Designing a nanobody against RlpA

The target is RlpA from Alphaproteobacteria, an endolytic transglycosylase that cuts cell-wall peptidoglycan. The sequence used may represent just one domain.

Target sequence: MVSTAQAQSGKASWYASGHRTASGERFNPNGLTAAHRSLPFGTRVRVTNESNGRSVVVRINDRGPFAHGRIIDLARGAGRAIGMNGVARVAVAVVD

Starting nanobody: EVQLVESGGGLVQPGGSLRLSCAASGYTVSTWIHGWYRQAPGKGREFVAAIYVSGRTNYADSVKGRFTISRDNSKNTVYLQMNSLRAEDTAVYYCAAVSTRDLSNIYWGQGTQVTVSS

Modelled complex:
Amino acid sequence: MVSTAQAQSGKASWYASGHRTASGERFNPNGLTAAHRSLPFGTRVRVTNESNGRSVVVRINDRGPFAHGRIIDLARGAGRAIGMNGVARVAVAVVD
Amino acid sequence: EVQLVESGGGLVQPGGSLRLSCAASGYTVSTWIHGWYRQAPGKGREFVAAIYVSGRTNYADSVKGRFTISRDNSKNTVYLQMNSLRAEDTAVYYCAAVSTRDLSNIYWGQGTQVTVSS
């Protein structure tokens, strides 16, 4: 059983544009997916918005972000699920 | 100290098979996420396959149905069985591991060369 404890903290943003993700699948901006710099595609993580405590489970299917301090970028649907208006501080933990 | 050592690469004809091994030390393979990646000359490193803590697996579309990732916990080793090899599979293959307790670190092996000659 994987731990749900926090394993990475940093800034997140969200995105709604793009045709295909780095994994090769068609991008769905309303999906529960995310970009991460190094986690294997298909990894599932819980992303918790530290400002409101809301969380969502997303599947990693994309690469980036590459800006310092940004650790994950969410598809719009996932960002909406945790109440993001823009950049937010998040905690990321592997759920599988 | 975490170490990953790949072996099993070599020269093989198209349609052939190879089994790569990734011997891990310093942690228990069943408790970490593992992946295989490959890098052809002049290209970026690309995802090939992953095995998660639960034993669930995931594959790049280009290898699905031909490659199988697995692990043997008694040998603390992760494998990549590569069947029906093609020239485009030629690359250095890297084993990678991620602790679920520290997502900012990814550990890499030194790589093993696979060459599929046509």
């Amino acid at each position: 059983m994987v731990s749900t404890a926090q394993a990475q903290s940093g800034k997140a943003s969200w995105y709604a544009s793009g045709h295909r993700t780095a994994s090769g699948e068609r991008f769905n901006p309303n999906g529960l997916t995310a970009a991460h710099r190094s986690l294997p595609f298909g990894t599932r993580v819980r992303v918790t918005n530290e400002s409101n405590g809301r969380s969502v489970v997303v599947r990693i299917n994309d690469r980036g972000p590459f800006a310092h301090g940004r650790i994950i970028d969410l598809a719009r649907g996932a960002g909406r699920a945790i109440g993001m208006n823009g950049v937010a501080r998040v905690a990321v933990a592997v759920v599988d | 100290e975490v170490q990953l050592v790949e072996s099993g690469g070599g020269l093989v004809q198209p349609g052939g098979s190879l089994r790569l091994s990734c011997a891990a030390s310093g942690y228990t393979v069943s408790t970490w996420i593992h992946g295989w990646y490959r890098q052809a000359p002049g290209k970026g490193r690309e995802f090939v396959a992953a095995i998660y803590v639960s034993g669930r697996t995931n594959y790049a579309d280009s290898v699905k149905g031909r490659f199988t990732i697995s692990r043997d916990n008694s040998k603390n080793t992760v494998y990549l069985q590569m069947n029906s090899l093609r020239a485009e599979d030629t690359a250095v293959y890297y084993c990678a591991a991620v602790s679920t307790r520290d997502l900012s670190n990814i550990y890499w092996g030194q790589g093993t060369q696979v060459t599929v000659s046509s």

The site spans the target's S38 to F41 loop, the strand from G42 to R44, and residues near both chain ends, including Q8, V94 and D96. Numbering is sequential along each chain and follows no antibody scheme. Every structure, gain and loss described here is computed, not measured. Each mutant is made from and compared with the running best, initially the starting nanobody.

What does L103Y do in the binder's CDR3?

Result: Predicted binding is greatly reduced. Leucine lies against target A7, Q8, L39 and V94, whereas tyrosine meets R37 in a shifted pose. The ring is probably too bulky for leucine's place.

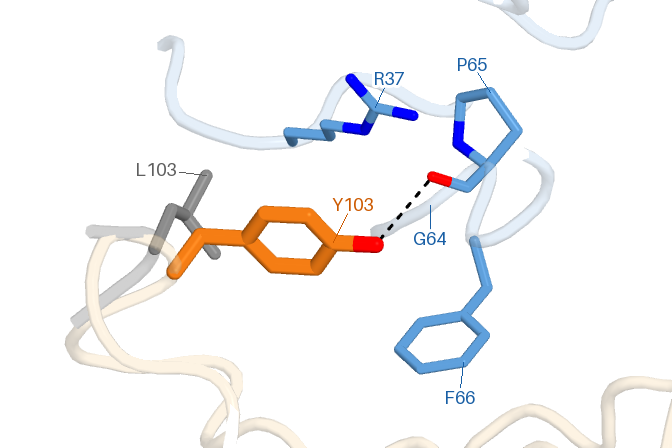
L103Y near target R37 and F66, with the old binder laid onto the new pose, the old side chain gray, the new one orange and target residues blue. These views use one predicted model apiece and draw its polar contacts as dashes; a bond that most other predictions lack is treated as absent in the text.

How does Y52L in CDR2 fare together with L103V?

Result: The mutant ranks far lower and cannot be placed reliably. It gives up a ring that covers target G42, T43 and D96 and shortens the side chain beside L39. Either loss could be responsible.

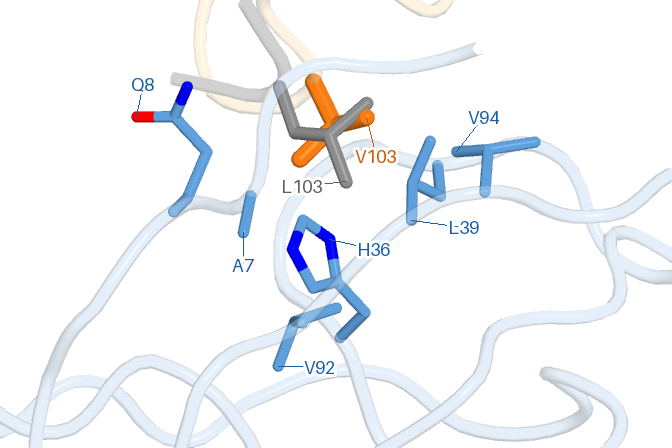
L103V beside target L39, V92 and V94.

What happens with R56Y in CDR2?

Result: The predicted effect is strongly negative. Arginine forms a salt bridge with target D96 and hydrogen-bonds to the backbone of G42 and D96. Tyrosine only rests against D96, suggesting that charge and hydrogen bonding matter here.

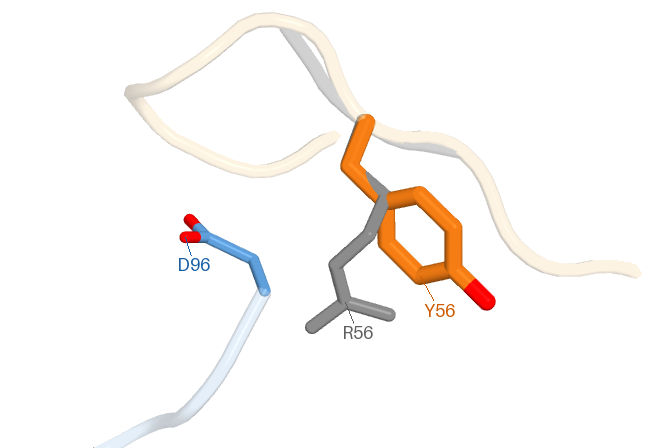
R56Y near target D96, with the old binder laid onto the new pose.

How does I33F in CDR1 compare?

Result: It underperforms badly in silico. Phenylalanine keeps isoleucine's contacts with target P40 and V94 and adds L39, but binder T100 loses V94 and binder L103 loses A7. The ring may displace CDR3, despite some new contacts there.

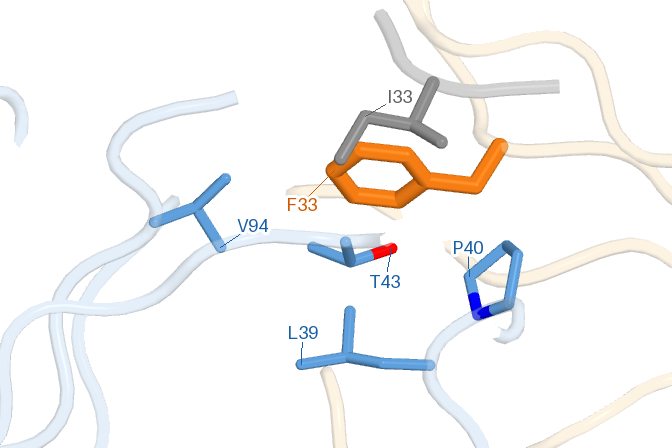
I33F beside target L39, P40 and V94.

What follows from pairing Y52S with R56I?

Result: Predicted binding drops sharply, and no dependable pose emerges. The swaps remove both the ring over target G42 and T43 and the charge facing D96, so their costs cannot be separated.

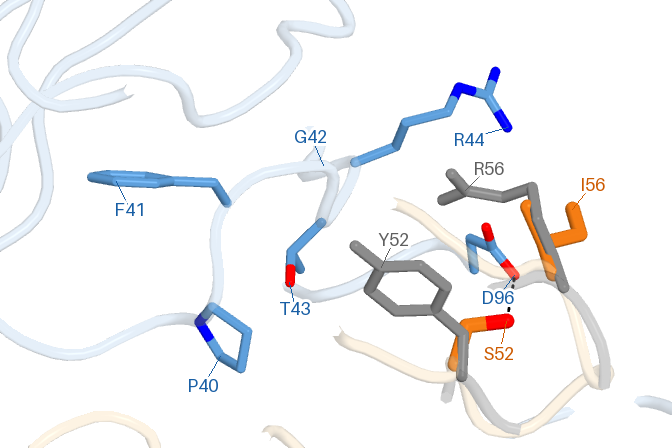
Y52S and R56I near target G42, T43 and D96.

What about V53R in CDR2 with N105R in CDR3?

Result: Predicted binding is improved, and this mutant becomes the running best. Valine only grazes target D96. Arginine lies along it, hydrogen-bonds to the V94 backbone, and pairs its own backbone with that of D96. Binder position 105 has no lasting contact before or after, which points to R53, although neither swap is isolated here.

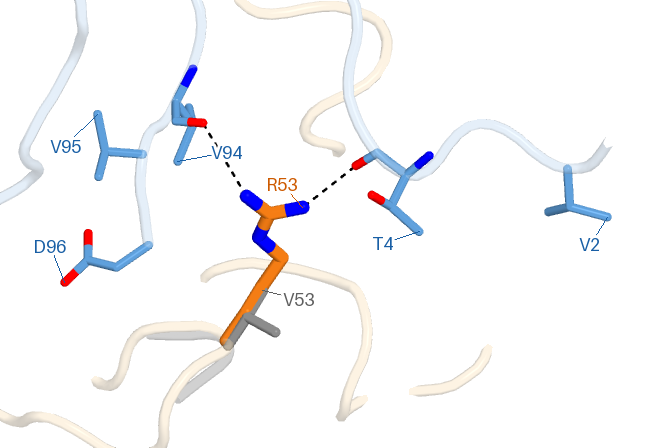
V53R beside target V94, V95 and D96.

How does L103R perform on this background?

Result: It is predicted to destabilize the complex severely, leaving the pose uncertain. Leucine sits among target L39, V92 and V94, a greasy patch that probably cannot accommodate a long, charged side chain.

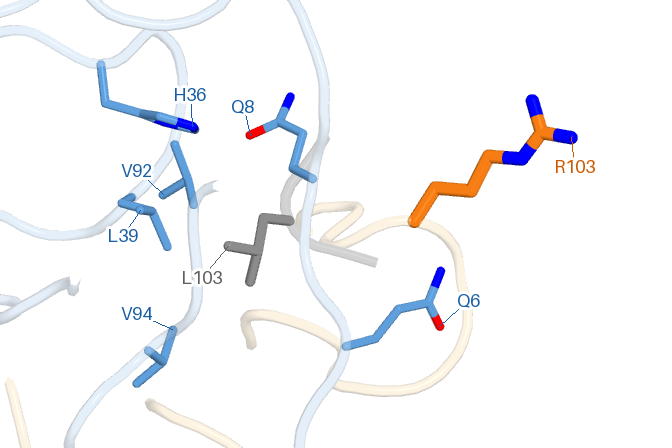
L103R near target L39, V92 and V94, with the mutant laid onto the earlier design's pose.

What is the effect of R53T alone?

Result: The mutant ranks lower. Threonine merely brushes target D96, and the hydrogen bonds to V94 and D96 disappear. A new bond from binder Y37 to target R63 does not compensate, supporting a real contribution from R53.

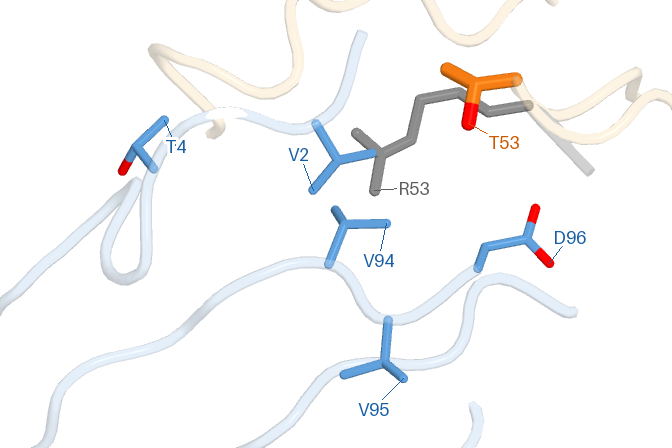
R53T near target V94 and D96.

And L103A?

Result: The predicted effect is heavily negative, with no trustworthy pose. Alanine is nonpolar but probably too short to fill the space leucine occupies against target L39, V92 and V94.

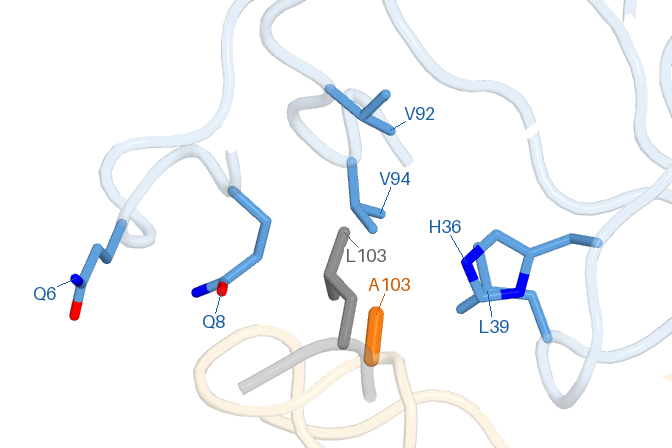
L103A near target L39, V92 and V94.

How do I33Y and R53M fare together?

Result: They underperform by a wide margin in silico, and the binder's placement is unresolved. Methionine cannot donate arginine's side-chain hydrogen bond to target V94, while tyrosine again brings a ring beside P40. Both may contribute.

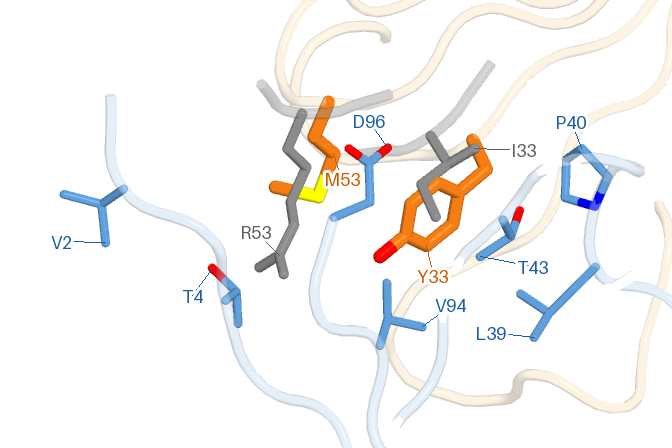
I33Y and R53M near target P40, V94 and D96.

What comes of Y52M with R53E?

Result: Predicted binding is much reduced. Methionine still covers target G42, T43 and D96, though without tyrosine's bond to the F41 backbone. Glutamate trades the bonds to V94 and D96 for one to S3. Repulsion from acidic D96 is a plausible cause, but is not tested separately.

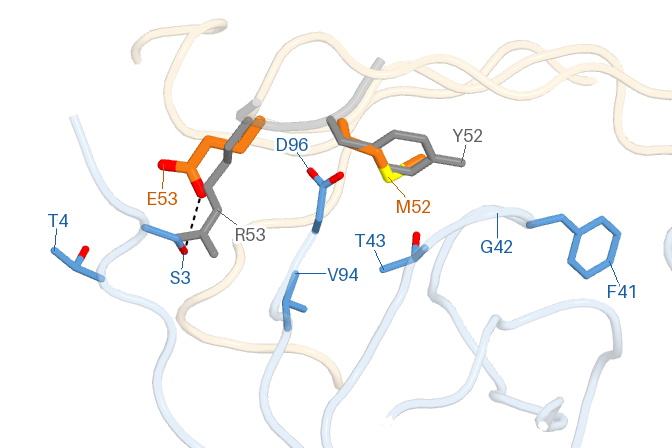
Y52M and R53E near target S3, T43 and D96.

How does R56Y behave alongside R101L in CDR3?

Result: The mutant ranks far lower and has no convincing pose. Binder R101 has no persistent contact to lose, so removing the salt bridge to target D96, already costly with R56Y alone, is the likelier cause.

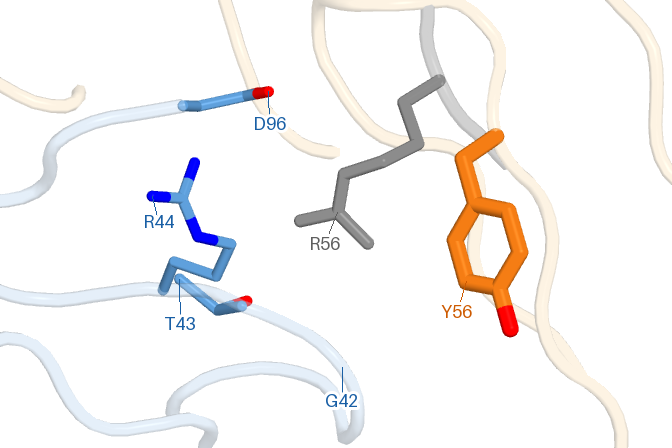
R56Y near target G42, R44 and D96.

What do R101K and S104R do in CDR3?

Result: The predicted effect is negative. Lysine just reaches target Q6, and arginine skims Q8 and S38 where serine skimmed Q8. These faint contacts do not explain the decline.

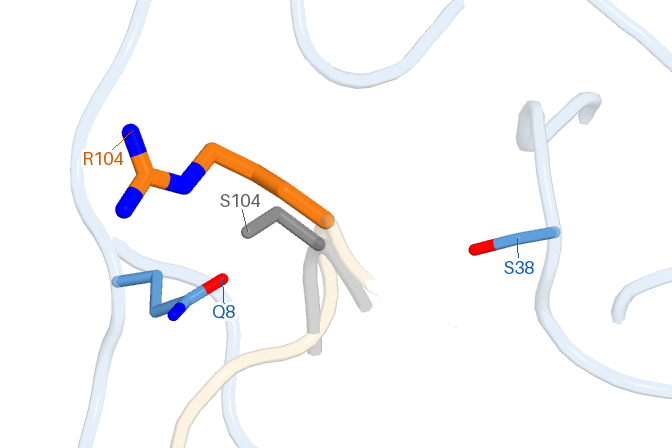
S104R near target Q8 and S38.

What does Y52F change?

Result: It outperforms the running best in silico and replaces it. The ring still covers target G42, T43 and D96, and binder N58 gains contact with G42. The hydrogen bond to the F41 backbone goes with the hydroxyl, so the ring's fit appears to matter more than that bond.

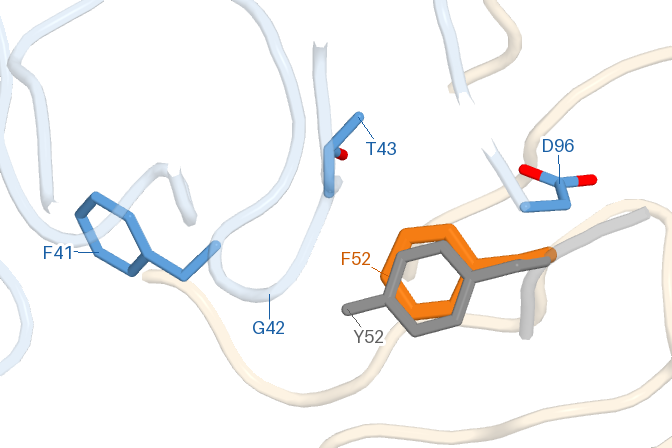
Y52F beside target F41, G42, T43 and D96.

How do T100V and L103I combine in CDR3?

Result: The pair is predicted to stabilize the complex, and both swaps are carried forward. Valine keeps threonine's contact with target V94, and the backbone at both binder positions now hydrogen-bonds to Q8. Isoleucine retains L39 and the bond to S38, while exchanging A7 and V94 for H36 and V92. The loop may be better seated, though neither swap can claim the credit alone.

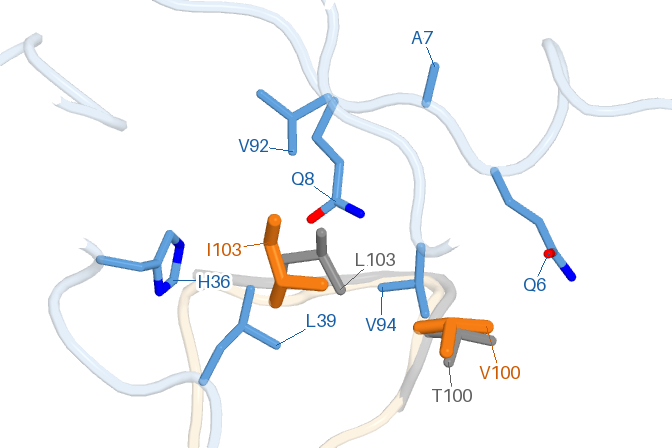
L103I and T100V among target Q8, H36, L39, V92 and V94.

What happens when V100A joins R101F?

Result: Predicted binding is reduced. Alanine still touches target V94 but loses the backbone bond to Q8, while phenylalanine settles against A5 and Q6. Binder F52 also loses D96. The new ring contacts apparently fail to offset these losses.

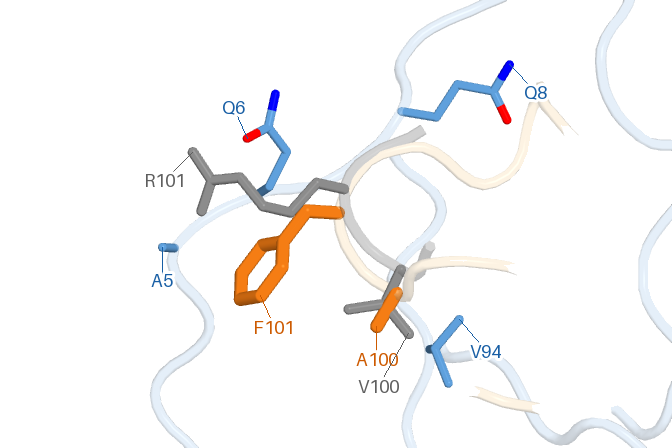
R101F and V100A near target A5, Q6, Q8 and V94.

How does F52Y fare with D102G in CDR3?

Result: This mutant ranks much lower. Tyrosine regains its bond to the target F41 backbone, but the pose shifts, taking binder I33 off target P40 and V94 and breaking binder R53's bond to V94. Aspartate only grazed target Q8, so glycine may act by loosening the loop.

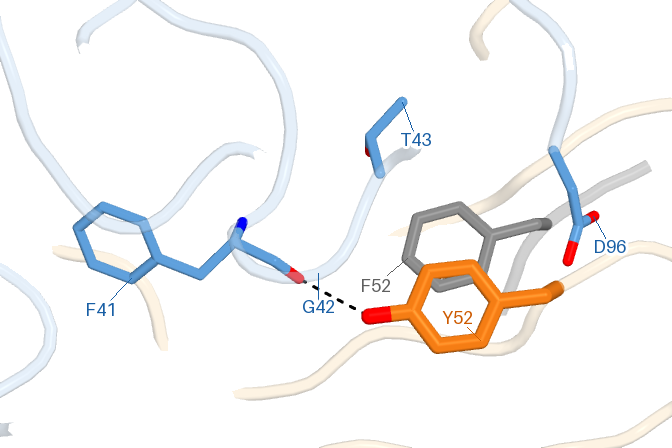
F52Y beside target F41, G42 and D96.

What about R53T with R105K?

Result: It underperforms in silico. Threonine again forfeits the bonds to target V94 and D96, and binder I103 loses its bond to Q8. Lysine gives up only a glancing contact with S38, so R53T, unfavorable alone, could account for the decline.

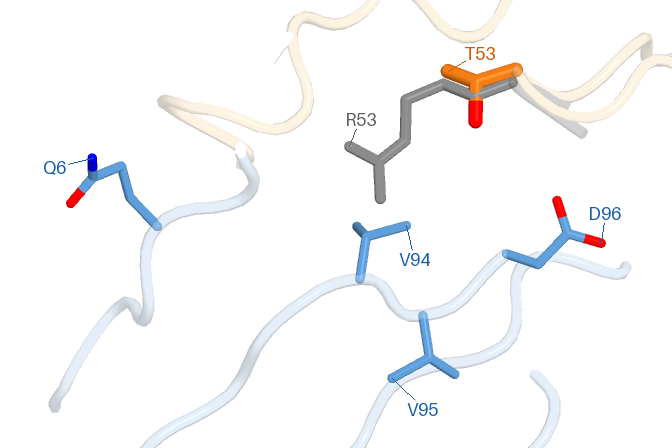
R53T near target V94, V95 and D96.

What results from F52Y with I106Y in CDR3?

Result: The predicted effect is strongly negative. Binder Y52 bonds to the target F41 backbone, and binder Y106 adds a bond to the S38 backbone and contact with P40, while binder N58 loses G42. Undoing the favorable Y52F probably contributes, but the contacts do not explain so large a drop.

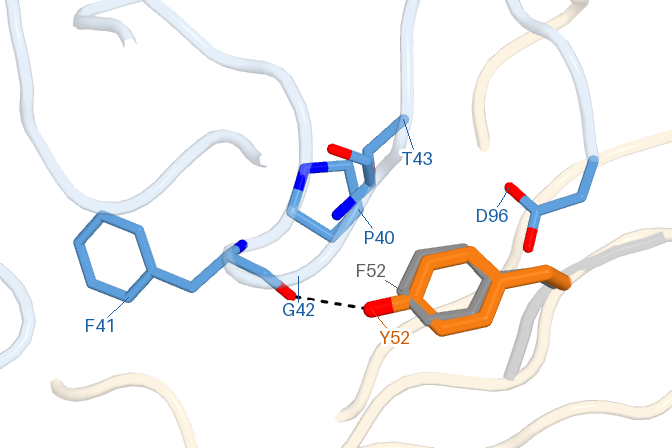
F52Y beside target F41, G42, T43 and D96.

The overall best design carries Y52F, V53R, T100V, L103I and N105R. It ranks far higher than the starting nanobody, and its interface is predicted with confidence.

Final sequence: EVQLVESGGGLVQPGGSLRLSCAASGYTVSTWIHGWYRQAPGKGREFVAAIFRSGRTNYADSVKGRFTISRDNSKNTVYLQMNSLRAEDTAVYYCAAVSVRDISRIYWGQGTQVTVSS

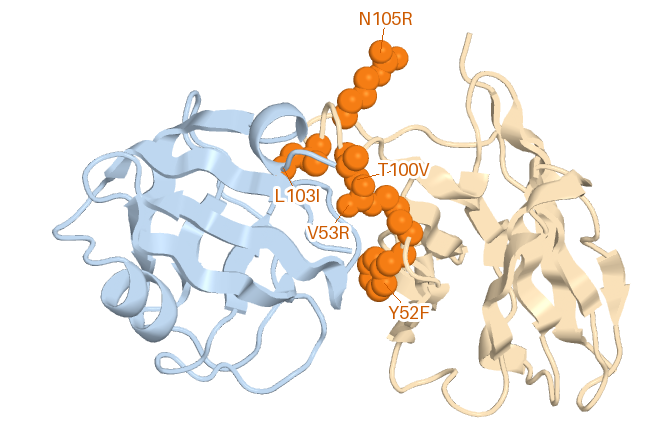
The whole final complex, with the target pale blue, the binder pale orange and side chains that differ from the start as orange spheres.

Against this target, the predictions favor closely fitting nonpolar side chains beside a polar grip on the C-terminus. Binder position 103 suits leucine or isoleucine against target L39 and its neighbors, and position 33 suits isoleucine against P40 and V94. Valine at binder position 100, introduced together with I103, also lies against V94. Position 52 prefers phenylalanine over target G42 and T43. Arginines are favored at binder position 53, bonding to the target V94 backbone, and at 56, pairing with D96. Binder F47, S54, N58 and I106 complete the modelled interface, while R105 has no demonstrated role.

The predictions argue against aromatic rings at binder positions 33 and 103, a very small or charged residue at 103, and replacing the arginine at 53 or 56. They also caution against judging a swap by added contacts alone, since several mutants gain a hydrogen bond and still rank lower.